The target is an actinomycete protein containing an Activator of Hsp90 ATPase homologue 1/2-like C-terminal domain. The site is a glutamate-rich surface formed mainly by strands and loops, and the binder is an antibody Fv. All structures and binding outcomes here are computed by a model, and none is measured in a laboratory.

Target sequence: MTRSVELDAAPAAVWDALTEDALLGEWLADEVELEAEPGGEIVCRYADGEERRGEVELVEEAERLAWSWWRGDDAGPSRVELVLDPVAEGTRLTVIETQSPVLETGALRATGPLLIAGAHGTDWGPPLARLRAAVRLVLA

Starting design: VH: EVKLLESGGGLVKPGGSLKLSCTASGIPLKKHGMSWVRQIPEKRLEWVASIRRSGEIDYPDSVAGRFTISRDNVRNILYLQMSSLRSEDTALYYCARGGAFSYWGQGTLVTVSS VL: DIVMTQAAFSNPVTLGTSASISCRSTKSVNPNNFNAKFYWYLQKPGQSPQLLIYQISKRYSGVPNRFSSSGSGTDFTLRISRVEAEDVGVYYCAQRFDFPTTFGGGTKLEIK

Predicted starting complex, target first:
Amino acid sequence: MTRSVELDAAPAAVWDALTEDALLGEWLADEVELEAEPGGEIVCRYADGEERRGEVELVEEAERLAWSWWRGDDAGPSRVELVLDPVAEGTRLTVIETQSPVLETGALRATGPLLIAGAHGTDWGPPLARLRAAVRLVLA
Amino acid sequence: EVKLLESGGGLVKPGGSLKLSCTASGIPLKKHGMSWVRQIPEKRLEWVASIRRSGEIDYPDSVAGRFTISRDNVRNILYLQMSSLRSEDTALYYCARGGAFSYWGQGTLVTVSS
Amino acid sequence: DIVMTQAAFSNPVTLGTSASISCRSTKSVNPNNFNAKFYWYLQKPGQSPQLLIYQISKRYSGVPNRFSSSGSGTDFTLRISRVEAEDVGVYYCAQRFDFPTTFGGGTKLEIK
Repeated sequence: MTRSVELDAAPAAVWDALTEDALLGEWLADEVELEAEPGGEIVCRYADGEERRGEVELVEEAERLAWSWWRGDDAGPSRVELVLDPVAEGTRLTVIETQSPVLETGALRATGPLLIAGAHGTDWGPPLARLRAAVRLVLA
Repeated sequence: EVKLLESGGGLVKPGGSLKLSCTASGIPLKKHGMSWVRQIPEKRLEWVASIRRSGEIDYPDSVAGRFTISRDNVRNILYLQMSSLRSEDTALYYCARGGAFSYWGQGTLVTVSS
Repeated sequence: DIVMTQAAFSNPVTLGTSASISCRSTKSVNPNNFNAKFYWYLQKPGQSPQLLIYQISKRYSGVPNRFSSSGSGTDFTLRISRVEAEDVGVYYCAQRFDFPTTFGGGTKLEIK
């Protein structure tokens, strides 16, 4: 899945909204804990009790952020990549989410129930709309 | 201006105990996974303990049951409590940030000798 | 445990030329893994290790582009183009493919 949104802020300001826990909590999930370093943790908690946990894979300041995450159920992992491109009036943010193969070792759970067949993915429309709104408030 | 400064190393007899500290500045420890890695002088590096941001802790078999990693998020200090020390635990002990060990302190020397 | 093997010394190099450092693991990296947990570190004389490369080939922040890394299967290579005096030190590979994390024995880069 790939989606883009154009944001009315410079890449550095957008980067803060992608890497600061308080700002992430305005758009990505209800609570977010992000360690923005390779091998760092990401935890997203939602009002319905859903929780996603994962590991940060790529950090290129103001250019690119990537992580892999699992839901708290049998869903297979997916990889999320956020790409920032400067444009004349701000930043184009592109979200790429791809379904990952079987998990590698590390802090993530090594085993679980059998991975289920079926589509797994995030509807990025609503979160990106919230991000665009939050970025406009900063520019006000 | 991240700084990690280890302390608490010294000379100790086999079977003894020692508690190492890693004082962090410029970085809130509560937001980061942290590890201890040791180096036999100018040779091998060996991972010895990790605590993730979530609090999950891991040790290799070589130190499991003898070493305990902990942290004080208010004082911003990472600890390594070592017990039942052996001569093979003699090393320079570093604290390091993150799963990729993206930043390392200066190290504190532990010598286990009779 | 996964064993990471490095030669203890590189061939001495002339300043401004290229150097290569090899690392071999006892377990093959999965080619379908997006996040291959393989790293290179440099320990300069009298200093602590510093991260150079993560994810096999990604340079950490502030690392000059004359450093590059590649690898697949069990074989990994760090390359340094235009070697500078500040590149002297011991280079360690490390893996987090499988628990526990393990490091190579280090390769000392020497200037001729």

Numbering runs sequentially along each chain, not by an antibody convention.

## Step 1

What follows from heavy-chain E56Q and light-chain Y54W? Glu56 has no steady contact, while Tyr54 rests against target Pro38 and Leu58 and hydrogen-bonds to the Val59 backbone.

Prediction: The modelled interface deteriorates sharply, and no reliable pose emerges. Tryptophan is bulkier and lacks the hydroxyl, so it may fit poorly, though E56Q could also contribute.

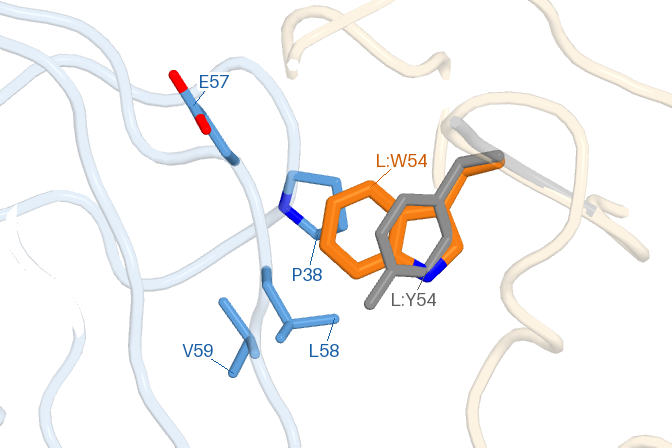
Light-chain Y54W in the earlier pose near target Pro38, Glu57, Leu58 and Val59, with the old side chain gray, the new one orange and target residues blue. In every panel, a dashed line is a polar contact in that particular model; the description keeps to bonds found in a majority of the models.

## Step 2

How do heavy-chain R52Y, S54T and R97G fare? Arg52 lies against target Glu41, Ser54 hydrogen-bonds to it, and Arg97 forms a salt bridge with target Glu37.

Prediction: Predicted binding is far weaker, with no dependable placement. Removing two positive charges facing an acidic surface is a plausible cause.

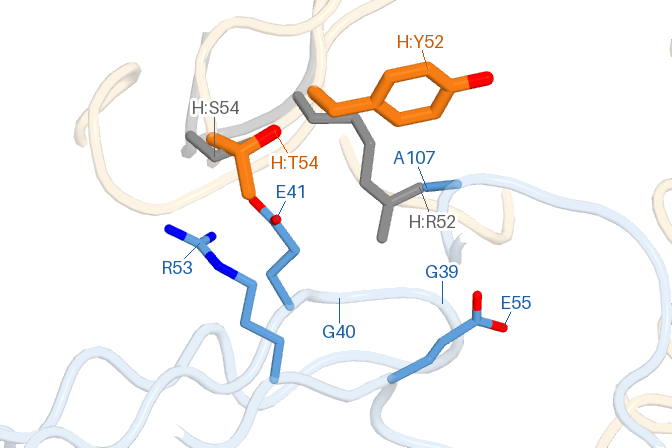
Heavy-chain R52Y and S54T in the earlier pose near target Gly39, Gly40 and Glu41.

## Step 3

What about heavy-chain R52K and S54T with light-chain Y54H? The heavy-chain pair contacts target Glu41, and Tyr54 contacts target Pro38, Leu58 and Val59.

Prediction: The variant is far inferior by the score, and its pose is uncertain. Lysine preserves the charge, so shape or hydrogen-bond geometry may matter at one or more of these positions.

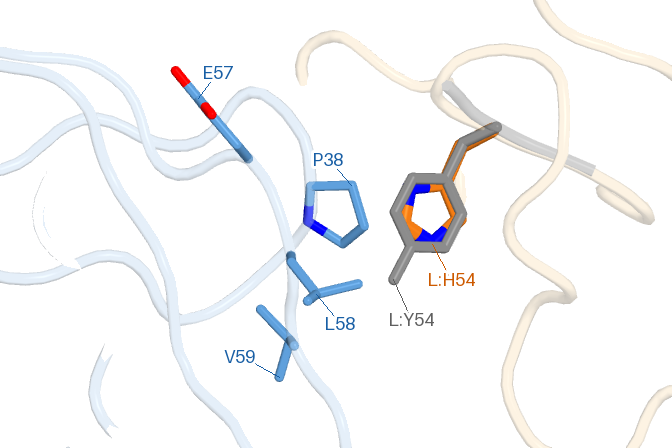
Light-chain Y54H in the earlier pose near target Pro38, Leu58 and Val59.

## Step 4

What do heavy-chain R53N and S102N do? Arg53, in CDR-H2, forms a salt bridge with target Asp21 and also contacts Glu33, Leu34 and Glu41. Ser102 hydrogen-bonds to target Glu37.

Prediction: Predicted binding is weaker, and the pose shifts. Asn53 only grazes target residues 33–35, while Asn102 lies against Glu37 and hydrogen-bonds to the Pro38 backbone. Heavy-chain Ser54 loses its bonds to Glu41. Asparagine is probably too short to replace the arginine.

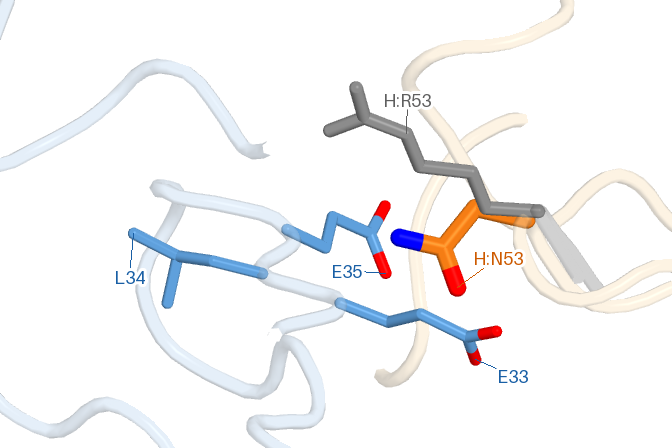
Heavy-chain R53N near target Glu33, Leu34 and Glu35, with the old binder overlaid on the new pose.

## Step 5

How does heavy-chain R53P work with light-chain N35H? Arg53 reaches target Asp21 and the nearby strand, while Asn35 hydrogen-bonds to target Glu55 and touches Glu57.

Prediction: The modelled interface deteriorates greatly, leaving no trustworthy pose. Proline cannot donate hydrogen bonds and may distort the loop, but its effect is not separated from the histidine's.

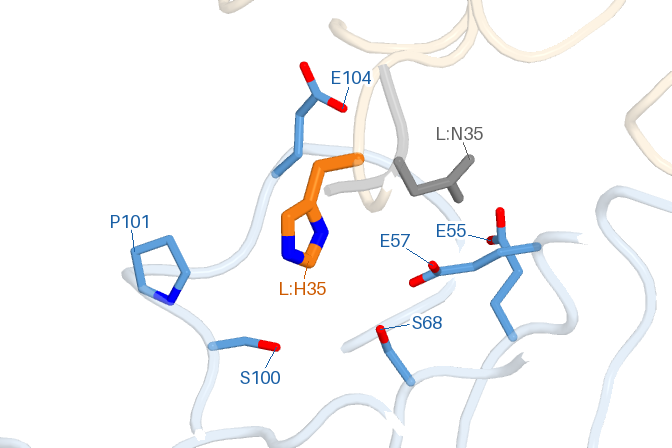
Light-chain N35H in the earlier pose near target Glu55 and Glu57.

## Step 6

What comes of heavy-chain G33N and light-chain R96K? The Gly33 backbone hydrogen-bonds to target Glu35, and Arg96 forms a salt bridge with target Glu55.

Prediction: This design is inferior by the score and adopts a different pose. Asn33 keeps the backbone bond, but Lys96 finds no steady partner. The lost salt bridge may explain the decline.

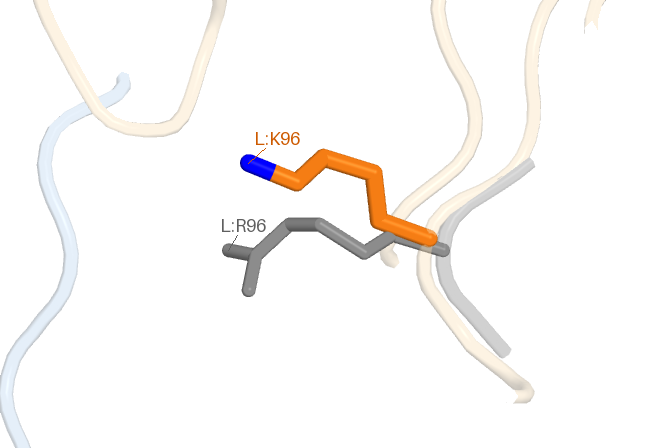
Light-chain R96K, with the old binder overlaid on the new pose and no target residue close enough to draw.

## Step 7

What is the effect of heavy-chain R97V and light-chain F34W? Arg97 pairs with target Glu37, and Phe34 sits against target Arg79 and Ser100.

Prediction: Much weaker binding is predicted, without a credible pose. As in step 2, the salt-bridging arginine is gone, although the larger ring may also be hard to accommodate.

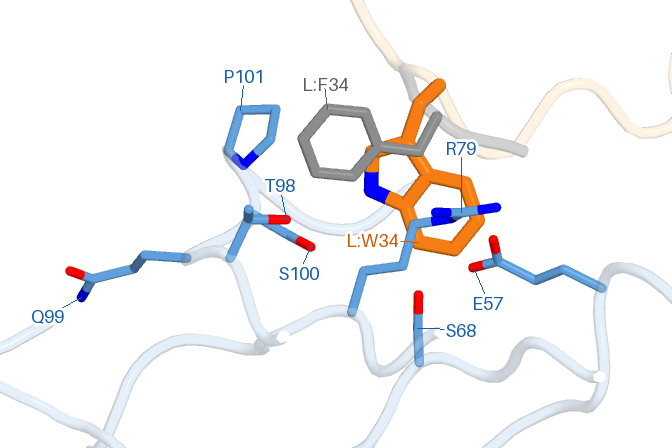
Light-chain F34W in the earlier pose near target Arg79, Gln99 and Ser100.

## Step 8

How do heavy-chain H32P and light-chain R96Y and F97Y fare? His32 touches target Glu35, Arg96 pairs with Glu55, and Phe97 shares a backbone hydrogen bond with Thr105.

Prediction: By the score the variant is far inferior, and the model cannot place it reliably. Lost charge or a proline-strained CDR-H1 could be responsible.

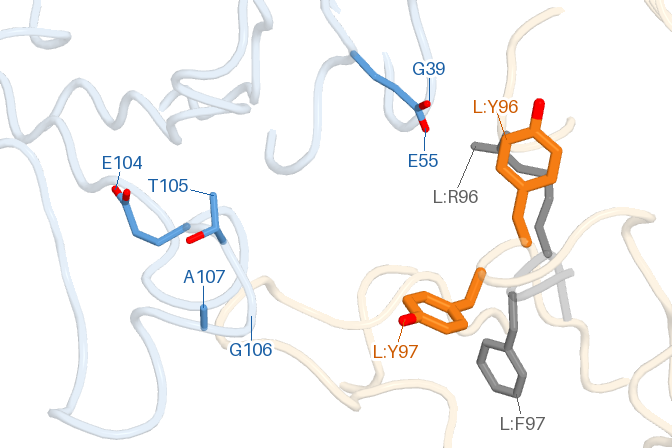
Light-chain R96Y and F97Y near target Glu55, Glu104 and Thr105.

## Step 9

What happens with heavy-chain G33V and light-chain Y54L? Gly33 bonds to target Glu35 through its backbone, and Tyr54 meets target Pro38, Leu58 and Val59.

Prediction: The modelled interface deteriorates severely, with no settled pose. Leucine offers neither ring nor hydroxyl, and branched valine may crowd the space near Glu35.

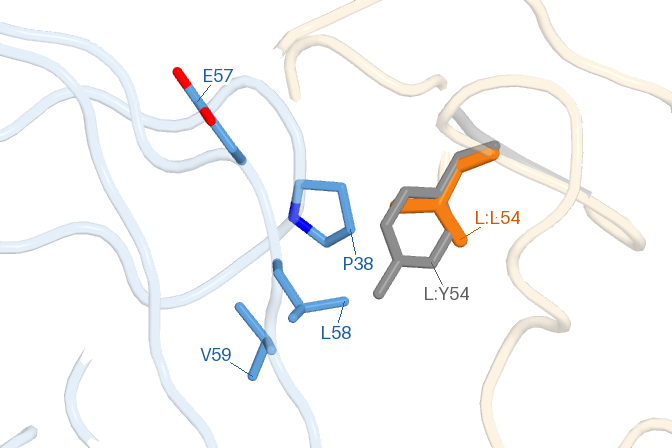
Light-chain Y54L in the earlier pose near target Pro38, Leu58 and Val59.

## Step 10

What do heavy-chain R53Y and light-chain K58Y and D98E bring? Arg53 pairs with target Asp21, Lys58 lies against target Leu58, and Asp98 only brushes target Thr105.

Prediction: Predicted binding is stronger, and this becomes the working design. In a shifted pose, Tyr53 hydrogen-bonds to Asp21 and covers target Glu33, Leu34 and Glu35. Tyr58 keeps the Leu58 contact, while Glu98 has no steady partner. Heavy-chain Lys31 gains a salt bridge with Asp21, and light-chain Phe34 reaches target Pro77 and Ser78, although light-chain Asn33 leaves target Glu104.

Tyrosine may suit position 53 by combining reach with a broad packing surface, which asparagine and proline lack. No substitution is tested alone, however.

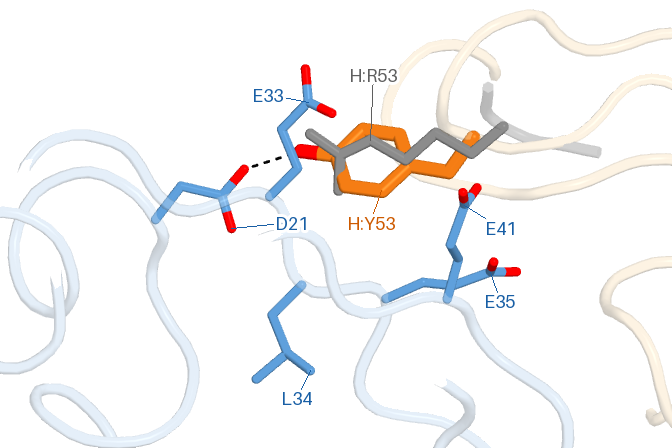
Heavy-chain R53Y near target Asp21, Glu33, Leu34, Glu35 and Glu41.

## Step 11

What follows from heavy-chain S54T with light-chain K37A and Y54S? Ser54 hydrogen-bonds to target Glu41. In the working design, Lys37 touches target Glu55, and Tyr54 touches Pro38 and Leu58.

Prediction: Binding is predicted to be far weaker, and no convincing pose is found. Shortening both light-chain side chains probably removes useful packing. S54T is also a suspect, since it appears in steps 2 and 3.

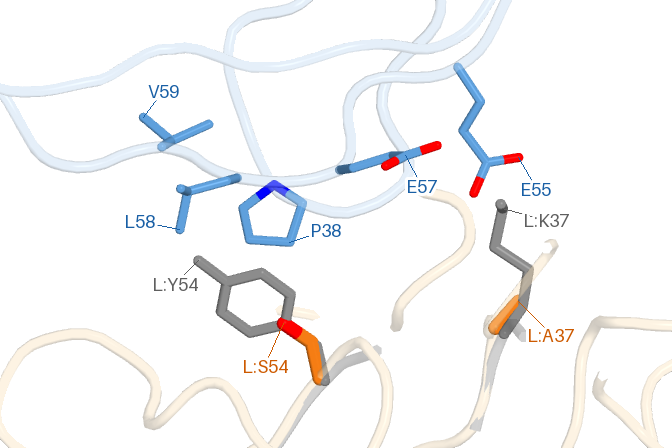
Light-chain Y54S and K37A in the earlier pose near target Pro38, Glu55 and Leu58.

## Step 12

How do heavy-chain G99P and light-chain Y60F fare? Gly99, in CDR-H3, shares a backbone hydrogen bond with target Gly39, and Tyr60 rests on target Pro38.

Prediction: The modelled interface improves, and both substitutions join the working design. Pro99 nestles against target Glu35, Glu37, Gly39 and Gly40, while Phe60 hardly contacts Pro38. Light-chain Asn35 and Tyr58 gain hydrogen bonds to target Glu57 and Arg79 respectively, but heavy-chain Ser54 loses its bonds to Glu41.

The target's glycines may leave room for the proline ring, which could also stiffen CDR-H3. The gain nevertheless belongs to the pair.

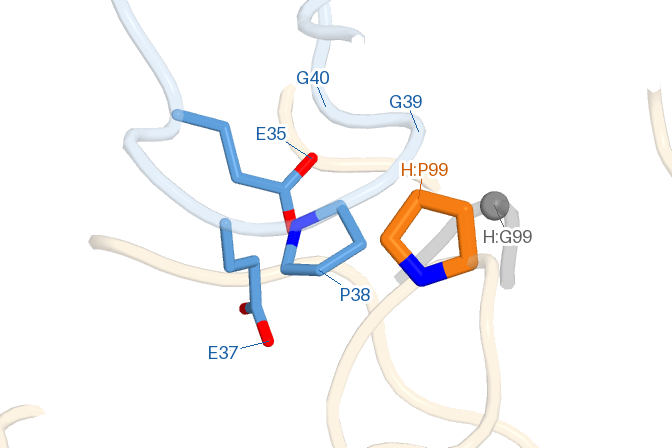
Heavy-chain G99P near target Glu35, Glu37, Pro38, Gly39 and Gly40.

## Step 13

What do heavy-chain G33S and light-chain I56A do? Gly33 has its backbone bond to target Glu35, and Ile56 has no steady contact.

Prediction: Predicted binding is about the same, so the working design stays. Ser33 adds a side-chain hydrogen bond to Glu35, and Ala56 makes no lasting contact. Light-chain Asn35 loses its bond to target Glu57, perhaps offsetting the addition.

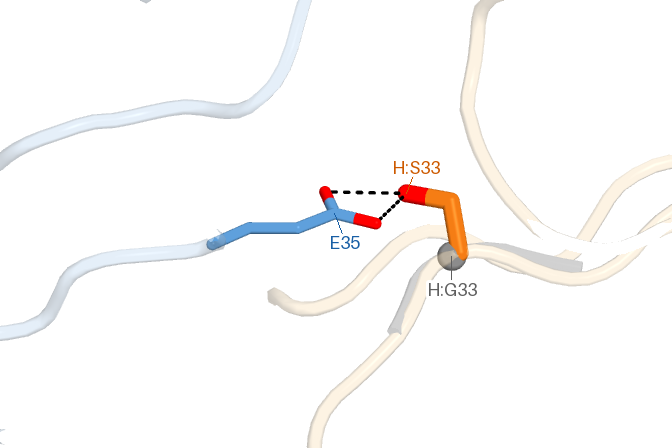
Heavy-chain G33S beside target Glu35.

## Step 14

What comes of heavy-chain K30S and S102T? Lys30 has no steady partner, and Ser102 hydrogen-bonds to target Glu37.

Prediction: The variant is comparable by the score and is not carried forward. Ser30 likewise has no partner. Thr102 keeps the Glu37 bond and touches target Pro38, suggesting that either small hydroxyl side chain can serve.

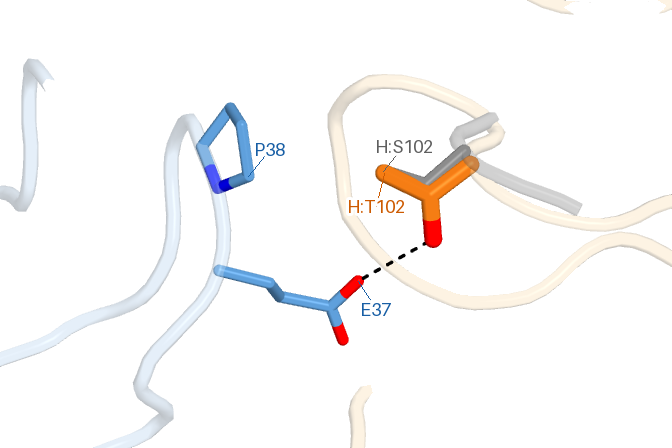
Heavy-chain S102T near target Glu37 and Pro38.

## Step 15

What about heavy-chain R52V and light-chain Y54F? Arg52 now forms a salt bridge with target Glu41. Tyr54 lies against target Pro38 and Leu58 and hydrogen-bonds to the Val59 backbone.

Prediction: The modelled interface deteriorates drastically, and the pose is unresolved. Valine removes the charge and phenylalanine removes the hydroxyl, so either lost polar contact could be the cause.

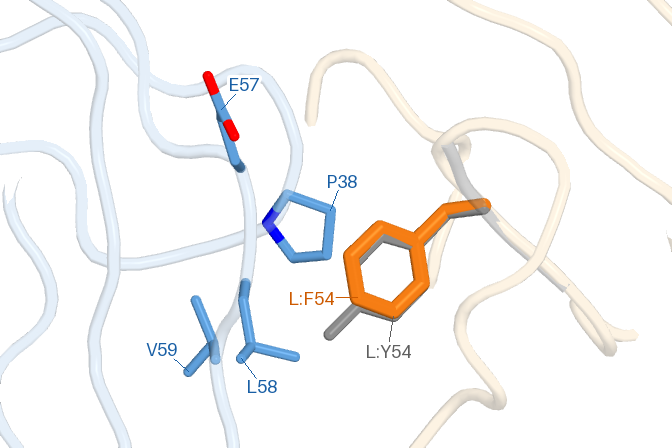
Light-chain Y54F in the earlier pose near target Pro38, Leu58 and Val59.

## Step 16

How do heavy-chain K30S and G33S combine with light-chain K37Y? Lys30 has no steady contact, Gly33 bonds to target Glu35, and Lys37 forms a salt bridge with target Glu55.

Prediction: The modelled interface holds roughly level, and the working design is retained. Ser30 has no partner, Ser33 adds its bond to Glu35, and Tyr37 both hydrogen-bonds to and lies against Glu55. These contacts may compensate for the salt bridge.

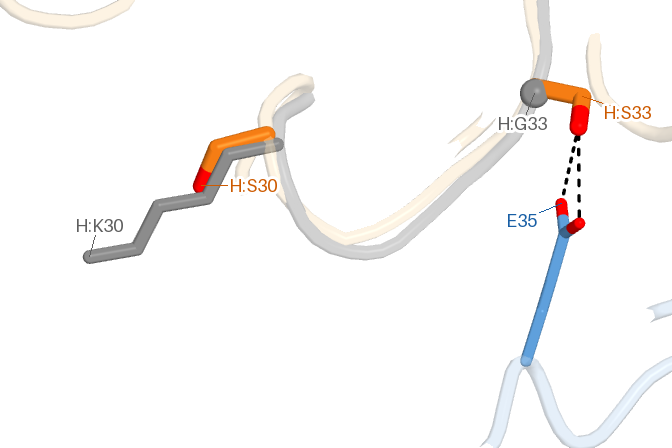
Heavy-chain G33S and K30S, shown with target Glu35.

## Step 17

What happens with just heavy-chain G33S and light-chain K37Y? The original residues contact target Glu35 and Glu55 respectively.

Prediction: Predicted binding is essentially unchanged, and neither substitution is kept. Ser33 and Tyr37 make the same contacts as in step 16, while light-chain Asn35 again loses its bond to target Glu57. The comparison suggests that K30S matters little.

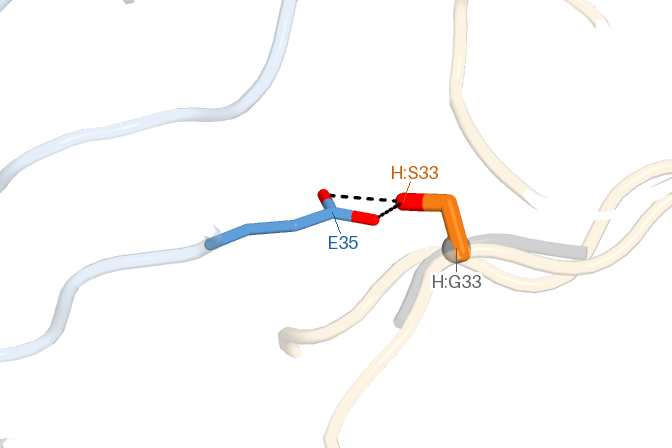
Heavy-chain G33S beside target Glu35.

## What the predictions favor

The best design comes from step 12 and carries heavy-chain R53Y and G99P with light-chain K58Y, Y60F and D98E. Its predicted binding is far stronger than the starting design's, though the modelled interface is only moderately confident.

Final design: VH: EVKLLESGGGLVKPGGSLKLSCTASGIPLKKHGMSWVRQIPEKRLEWVASIRYSGEIDYPDSVAGRFTISRDNVRNILYLQMSSLRSEDTALYYCARGPAFSYWGQGTLVTVSS VL: DIVMTQAAFSNPVTLGTSASISCRSTKSVNPNNFNAKFYWYLQKPGQSPQLLIYQISYRFSGVPNRFSSSGSGTDFTLRISRVEAEDVGVYYCAQRFEFPTTFGGGTKLEIK

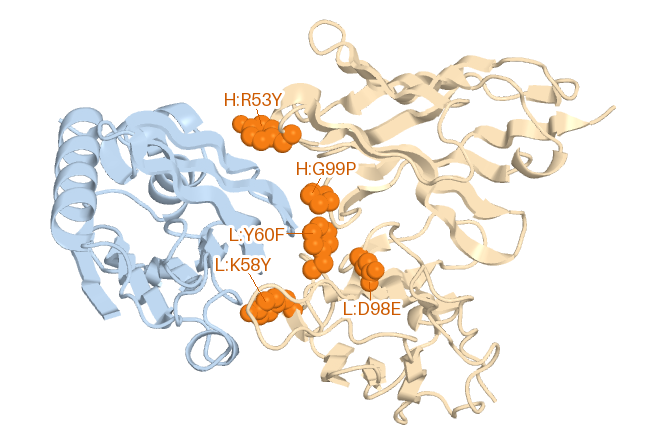
The final complex, with the target pale blue, the binder pale orange and side chains that differ from the start as orange spheres.

The predictions favor meeting the target's glutamates with positive charges and hydrogen-bond donors. Heavy-chain Arg52 pairs with Glu41, and heavy-chain Arg97 with Glu37, supported by serine or threonine at 102. Light-chain position 37 can meet Glu55 with lysine or tyrosine. Heavy-chain position 33 reaches Glu35 through its backbone and accepts glycine or serine.

Rings supply much of the packing. The favored design places heavy-chain Tyr53 between target Asp21 and residues 33–35, and heavy-chain Pro99 against Gly39 and Gly40. Light-chain Tyr54 and Tyr58 meet target Leu58 while making hydrogen bonds, and light-chain Phe34 covers target residues 77–79, Gln99 and Ser100.

The predictions argue against replacing light-chain Tyr54 or Arg96, or heavy-chain Arg52 or Arg97. They also disfavor threonine at heavy-chain 54, and asparagine or proline at heavy-chain 53 or valine at 33. Because these substitutions all come in combinations, each remains a caution whose individual effect is unknown.